Client: An aspartate stands out beside the leucines and isoleucines at this site on my target, a pentatricopeptide repeat-containing protein from Rotaria sordida.

Target: MKKTFQLSDKLKQTQKNLESDPITFSCVLYSAAKMTHIDRCQEILNDLNSSTIHLDNHPILQINLINALGKCGDIITAQKIFDQITLRRATGIYNALMKGYIYAQTPLIALSIFDTIPKPDAMSYLICN

Starting nanobody: QVQLVESGGGLVQSGDSLRLSCTASGRLSGNYLVGWYRQAPGKRRELVADIYNERGTNYADSVKGRFTISRDNTKDTVYLQMNSLKPEDTAVYYCNALRPPPFEEYWGKGTQVTVSS

This is the structural model for those sequences.
Amino acid sequence: MKKTFQLSDKLKQTQKNLESDPITFSCVLYSAAKMTHIDRCQEILNDLNSSTIHLDNHPILQINLINALGKCGDIITAQKIFDQITLRRATGIYNALMKGYIYAQTPLIALSIFDTIPKPDAMSYLICN
Amino acid sequence: QVQLVESGGGLVQSGDSLRLSCTASGRLSGNYLVGWYRQAPGKRRELVADIYNERGTNYADSVKGRFTISRDNTKDTVYLQMNSLKPEDTAVYYCNALRPPPFEEYWGKGTQVTVSS
């Protein structure tokens, strides 16, 4: 109880201090999605939408954003963001989107995305076999 | 531009079978994911079954074991064999063709399937 309370307070303070920092948004999104804290993911996404951060230059934030949206059940928004990232899509962005479609119980869509990856990595194959 | 035409819908009794067909009226070259969706009155459109070339098929839990999706590559036609139909299967059935991202997506106009008790 106290341990969880202090960690939560630290995360909130870190978020406040670094809400205009793409690296910190990426870290908080990753942590919230990994713990499957859907309500917390939605709060962070709302804060990011209210920020002045430009996604184009932050590939790790892009990956963690798509992953969080997939975990939150918003695959439509994840796909829209993926489509808007036309410059230098890292393999991790494809992997995040594919996992989102697996969560949405549409695995053949995930497989169709796999076929478009320029250089699939080990995680790509694990997601789609 | 591709146009999808569904056929084979109709009014049937519980326990009957129907076969739906989806034929492309344009060239579907490359790797298209073809699927059947359905929408009952007052409900959201849901995936029923889809097929991705020879790499796999996928079915909604509610139709597994009763419905079979298949593809005739020589005719650009995808079939949905619907066996043991139930009143809950009553819906407009739509054919969808989807190319991998950035997605090119095509929908048919739909065909009504009505299953009476």

Consultant: The structures and outcomes here are all computed, and none is measured. That aspartate is the target's Asp115, on a mostly helical surface. Numbering runs sequentially along each chain, with no antibody scheme. Each variant mutates the parent, meaning the best nanobody so far.

Client: In CDR2, Tyr52 lies against the target's Leu108, Leu111 and Ser112 and hydrogen-bonds to Asp115. Is binding up, down or flat after tyrosine 52 to leucine?

Consultant: Down, by prediction, with no reliable pose. Leucine cannot make that hydrogen bond, which may matter in this parent.

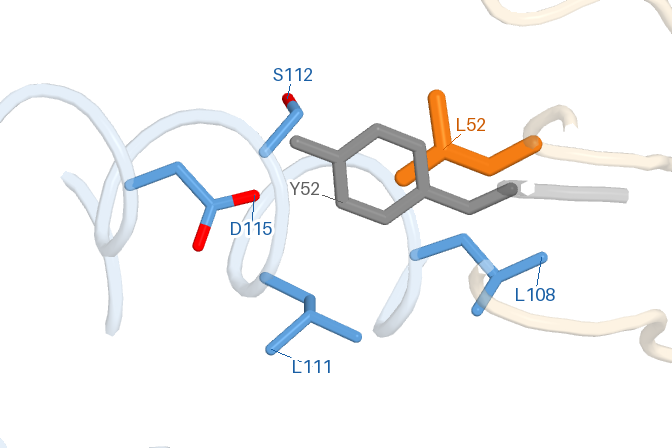
Tyrosine 52 to leucine near Leu108, Leu111, Ser112 and Asp115, with the old side chain gray, the new one orange and target residues blue. Here and below, any dashes link polar atoms that lie close in one sampled model; the text goes by what most predictions agree on, which may be fewer bonds.

Client: Do glycine 30 to serine and glycine 56 to leucine together weaken binding? Gly30 makes no lasting contact, and Gly56 grazes the target's Leu108.

Consultant: Yes, they are predicted to. The placement becomes uncertain, and this pair alone cannot tell us why.

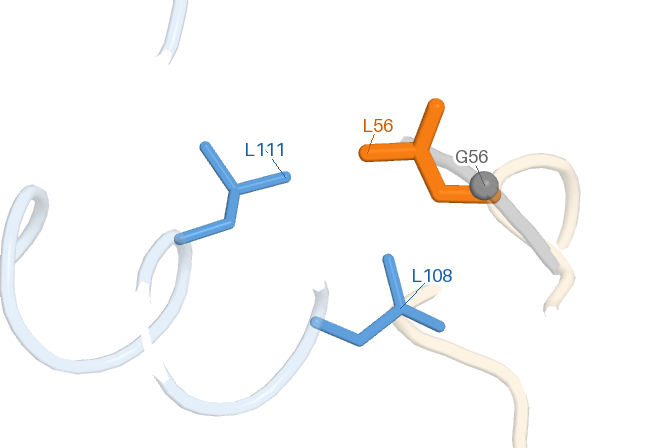
Glycine 56 to leucine, overlaid on the parent's pose near target Leu108 and Leu111.

Client: Does glycine 56 to leucine alone make the nanobody stickier?

Consultant: No, less sticky in the model, again without a settled pose. The loop may need glycine's small size or flexibility.

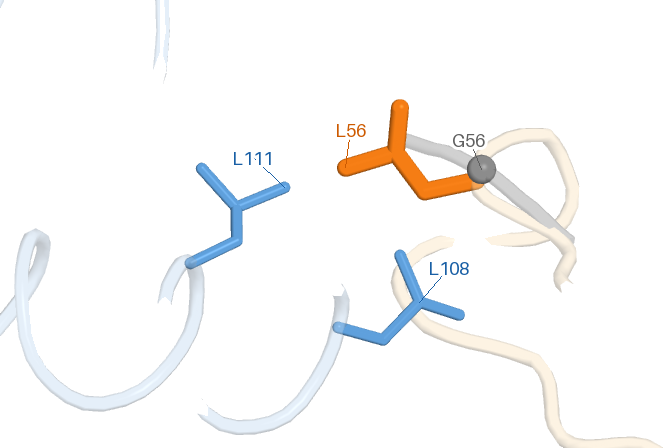
Glycine 56 to leucine alone, overlaid on the parent's pose near target Leu108 and Leu111.

Client: Val34 has no regular target contact, while Arg55 rests on the target's Leu111 and forms a salt bridge with Asp115. Which way does binding go after valine 34 to methionine plus arginine 55 to glycine?

Consultant: Down, computationally, with no dependable pose. Glycine cannot form the salt bridge, though either mutation could contribute.

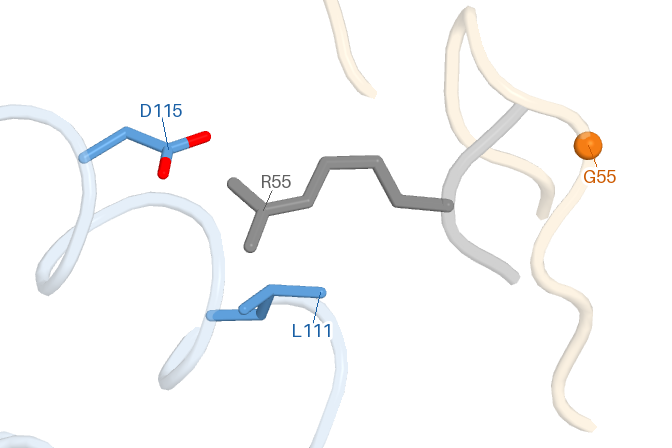
Arginine 55 to glycine, superimposed on the parent's pose beside target Leu111 and Asp115.

Client: Does arginine 55 to glycine weaken binding by itself?

Consultant: Yes, the prediction is weaker, and the docking is unclear. Arginine probably serves twice, with its hydrocarbon stem against Leu111 and its positive tip at Asp115.

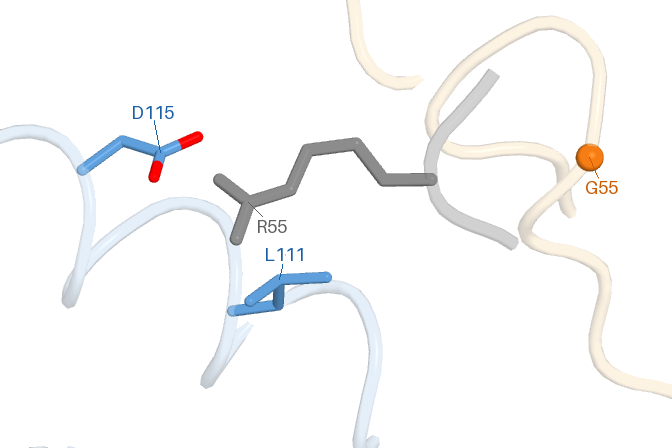
Arginine 55 to glycine alone, superimposed on the parent's pose beside target Leu111 and Asp115.

Client: Back at Tyr52, which also reaches Asp115, does tyrosine 52 to arginine make it stickier?

Consultant: No, I expect it to be less sticky, and no convincing pose emerges. A charge may sit badly so near the target's leucines.

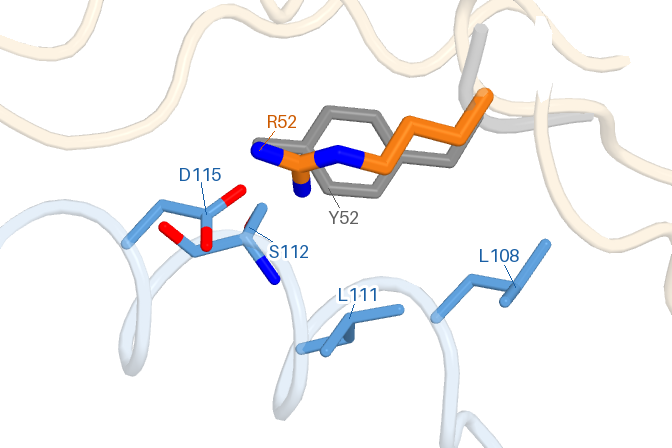
Tyrosine 52 to arginine, placed on the parent's pose among target Leu108, Leu111, Ser112 and Asp115.

Client: Leu33 in CDR1 presses against the target's Leu108 and Ile109. Up, down or flat after leucine 33 to glycine?

Consultant: Down in the model, with the pose in doubt. Removing the side chain probably leaves that greasy pair uncovered.

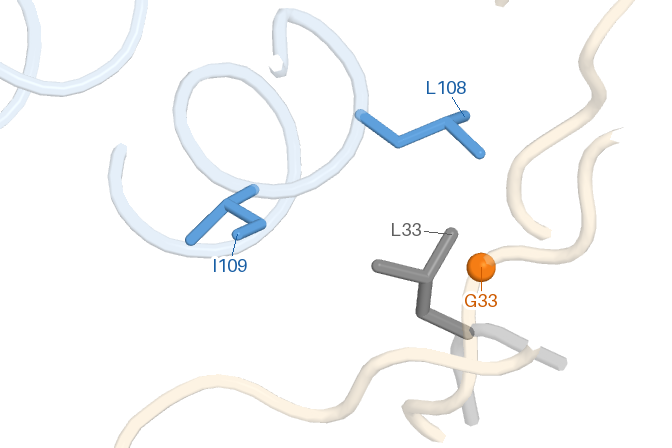
Leucine 33 to glycine beside target Leu108 and Ile109.

Client: Does leucine 33 to methionine with phenylalanine 103 to lysine weaken binding? Phe103, in CDR3, touches the target's Gln79, Ile109 and Ile113.

Consultant: Yes, predicted binding falls, with no trustworthy pose. Lysine may be a poor neighbor for isoleucines, but I cannot separate its effect from methionine's.

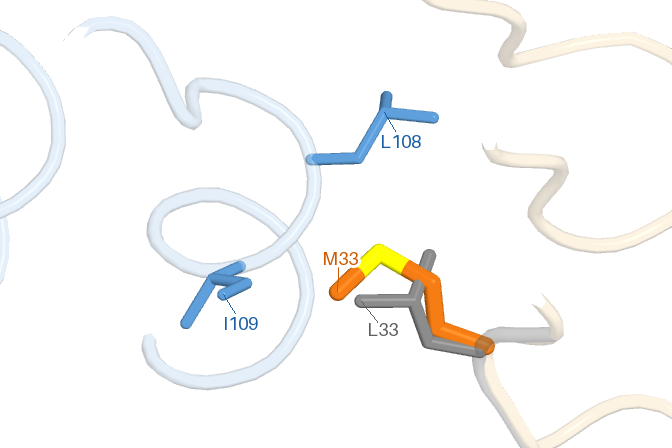
Leucine 33 to methionine, overlaid on the parent's pose by target Leu108 and Ile109.

Client: Does tyrosine 52 to leucine with proline 101 to valine make it stickier? Tyr52 has the contacts we discussed, and Pro101 touches the target's Ile113.

Consultant: Yes, predicted to be far stickier, so this becomes the parent. Leu52 keeps only Leu111 and Ser112, while Val101 meets Phe82, Ile113 and Thr116. The nanobody's Pro100 gains contact with Ile109 and Ile113, plus a backbone hydrogen bond to Gln79, and Phe103 leaves Ile109. CDR3 plausibly settles better onto the hydrophobic surface. Leu52 alone is unfavorable, but Val101 is untested alone, so the credit goes to the pair.

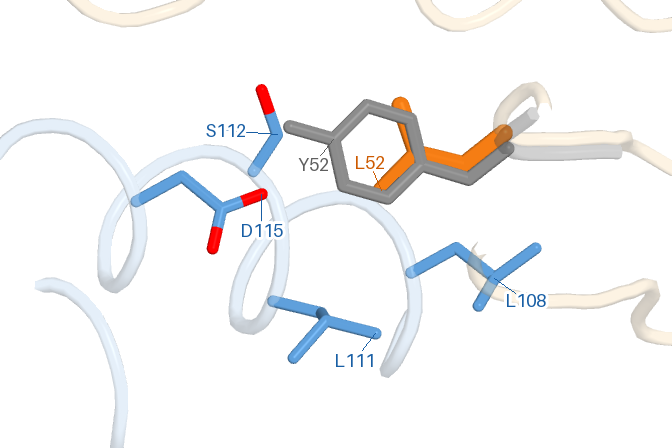
Tyrosine 52 to leucine amid target Leu108, Leu111, Ser112 and Asp115.

Client: In this parent, Gly56 still brushes the target's Leu108. Is binding up, down or flat after glycine 56 to leucine?

Consultant: Down, as computed. Leu56 only skims Leu108 and Leu111, while neighboring Arg55 loses both its Leu111 contact and its salt bridge. The added bulk seems to displace a more useful side chain.

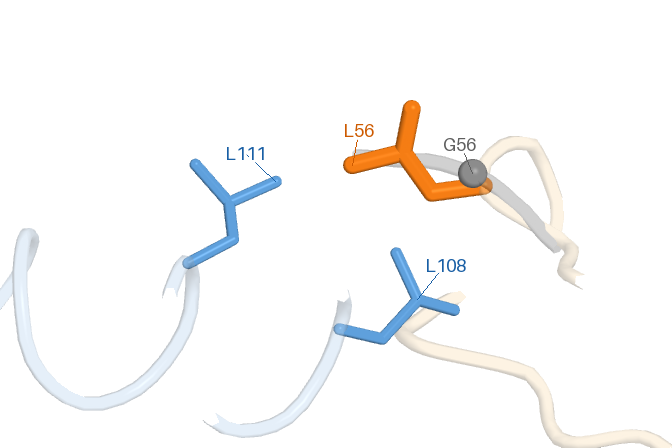
Glycine 56 to leucine near target Leu108 and Leu111.

Client: Do arginine 55 to glutamine and phenylalanine 103 to leucine weaken binding? Arg55 engages the target's Leu111 and Asp115, and Phe103 rests on Gln79.

Consultant: Yes, greatly in the prediction, leaving no clear pose. Losing the charge, the ring or both could explain it.

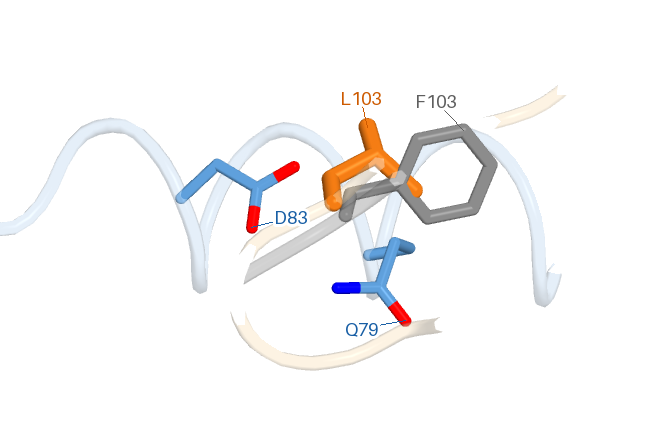
Phenylalanine 103 to leucine near target Gln79 and Asp83.

Client: Does leucine 33 to glycine plus arginine 55 to valine make it stickier? Leu33 still covers the target's Leu108 and Ile109, and Arg55 is as before.

Consultant: No, modelled as much less sticky, with uncertain placement. Hydrophobic packing and a salt bridge presumably go at once.

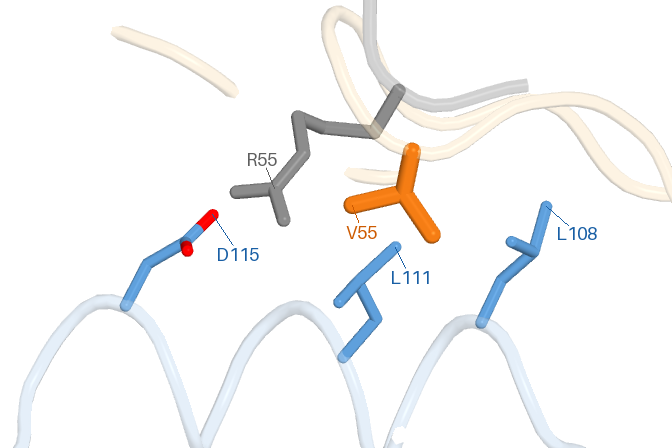
Arginine 55 to valine, set on the parent's pose near target Leu108, Leu111 and Asp115.

Client: Phe103 touches just the target's Gln79. Up, down or flat after phenylalanine 103 to valine?

Consultant: Sharply down, by prediction. Val103 keeps Gln79 and adds Asp83, so the contacts don't explain the drop. Perhaps the ring helps shape CDR3.

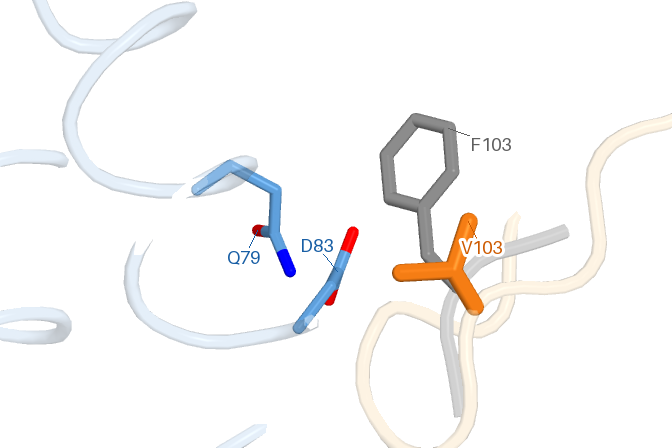
Phenylalanine 103 to valine beside target Gln79 and Asp83.

Client: Ile51 grazes the target's Leu108, and Val101 sits against Phe82, Ile113 and Thr116. Do isoleucine 51 to serine and valine 101 to glutamate weaken binding?

Consultant: Yes, the expected loss is large, and the pose is unresolved. Burying glutamate there could be costly, while serine could loosen the nanobody's own core.

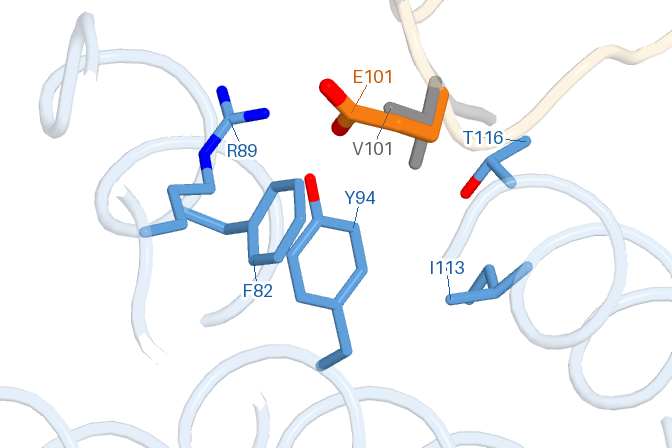
Valine 101 to glutamate, overlaid on the parent's pose near target Phe82, Arg89, Tyr94, Ile113 and Thr116.

Client: Does asparagine 31 to tryptophan with leucine 52 to isoleucine make it stickier? Asn31 just reaches the target's Ser112, and Leu52 contacts Leu111 and Ser112.

Consultant: No, far less sticky in the model, without a credible pose. Tryptophan's bulk or isoleucine's branching near the backbone might spoil the fit.

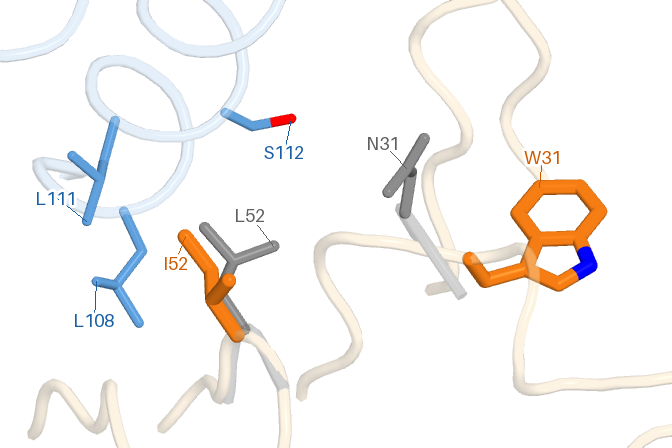
Leucine 52 to isoleucine and asparagine 31 to tryptophan, superimposed on the parent's pose by target Leu108, Leu111 and Ser112.

Client: Val34 still makes no lasting target contact. Which way does binding move after valine 34 to methionine alone?

Consultant: Up, by prediction, and this is the new parent. Met34 makes no lasting contact either, so any explanation is indirect, perhaps better internal packing beneath CDR1. Its earlier pairing with the unfavorable Gly55 may have hidden a benefit, though the parent differs too.

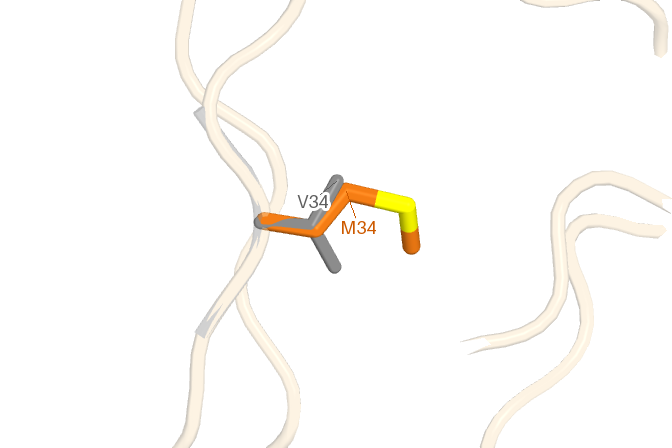
Valine 34 to methionine, with no target residue close enough to draw.

Client: Do leucine 52 to asparagine and leucine 98 to tryptophan weaken binding? Leu52 lies on the target's Leu111 and Ser112, and Leu98 on Ile109.

Consultant: Yes, predicted binding drops steeply, and no pose is convincing. Asparagine may be too polar or tryptophan too large.

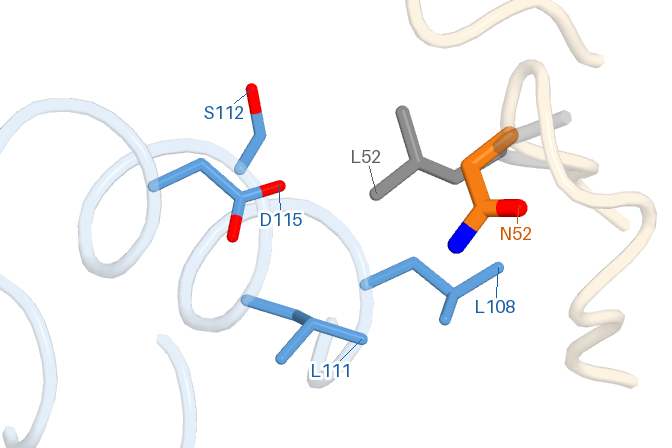
Leucine 52 to asparagine, placed on the parent's pose among target Leu108, Leu111, Ser112 and Asp115.

Client: Which design is best overall?

Consultant: The one carrying valine 34 to methionine, tyrosine 52 to leucine and proline 101 to valine. It is predicted to bind far better than the start, with moderate confidence in its interface.

Final nanobody: QVQLVESGGGLVQSGDSLRLSCTASGRLSGNYLMGWYRQAPGKRRELVADILNERGTNYADSVKGRFTISRDNTKDTVYLQMNSLKPEDTAVYYCNALRPVPFEEYWGKGTQVTVSS

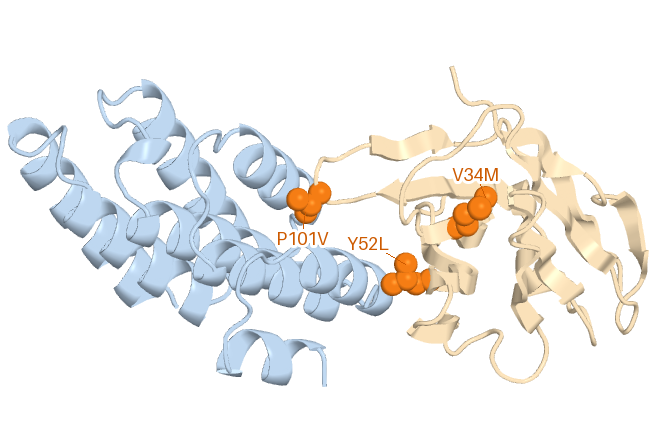
The whole final complex, with the target pale blue, the nanobody pale orange and the mutated side chains as orange spheres.

Client: So what does this target want from a binder?

Consultant: The predictions favor hydrophobic cover with a salt bridge alongside. The nanobody's Leu33 and Leu98 cover the target's Ile109, with Leu33 also on Leu108. Asp50 and Asn58 touch Leu108 too, though neither is tested. The nanobody's Arg55 supplies a long, positive side chain for Leu111 and Asp115, with a small Gly56 beside it.

In CDR3, the models favor compact, nonpolar Val101 against the target's Phe82, Ile113 and Thr116, with Pro100's backbone and aromatic Phe103 at Gln79. Leucine at nanobody position 52 is favored only in company with Val101, and Met34 appears to help indirectly.

They argue against shrinking Leu33 or Phe103, removing Arg55's charge or adding bulk at position 56. More tentatively, since much of the evidence comes from paired mutations, avoid charges on the hydrophobic patch and tryptophan at nanobody positions 31 and 98.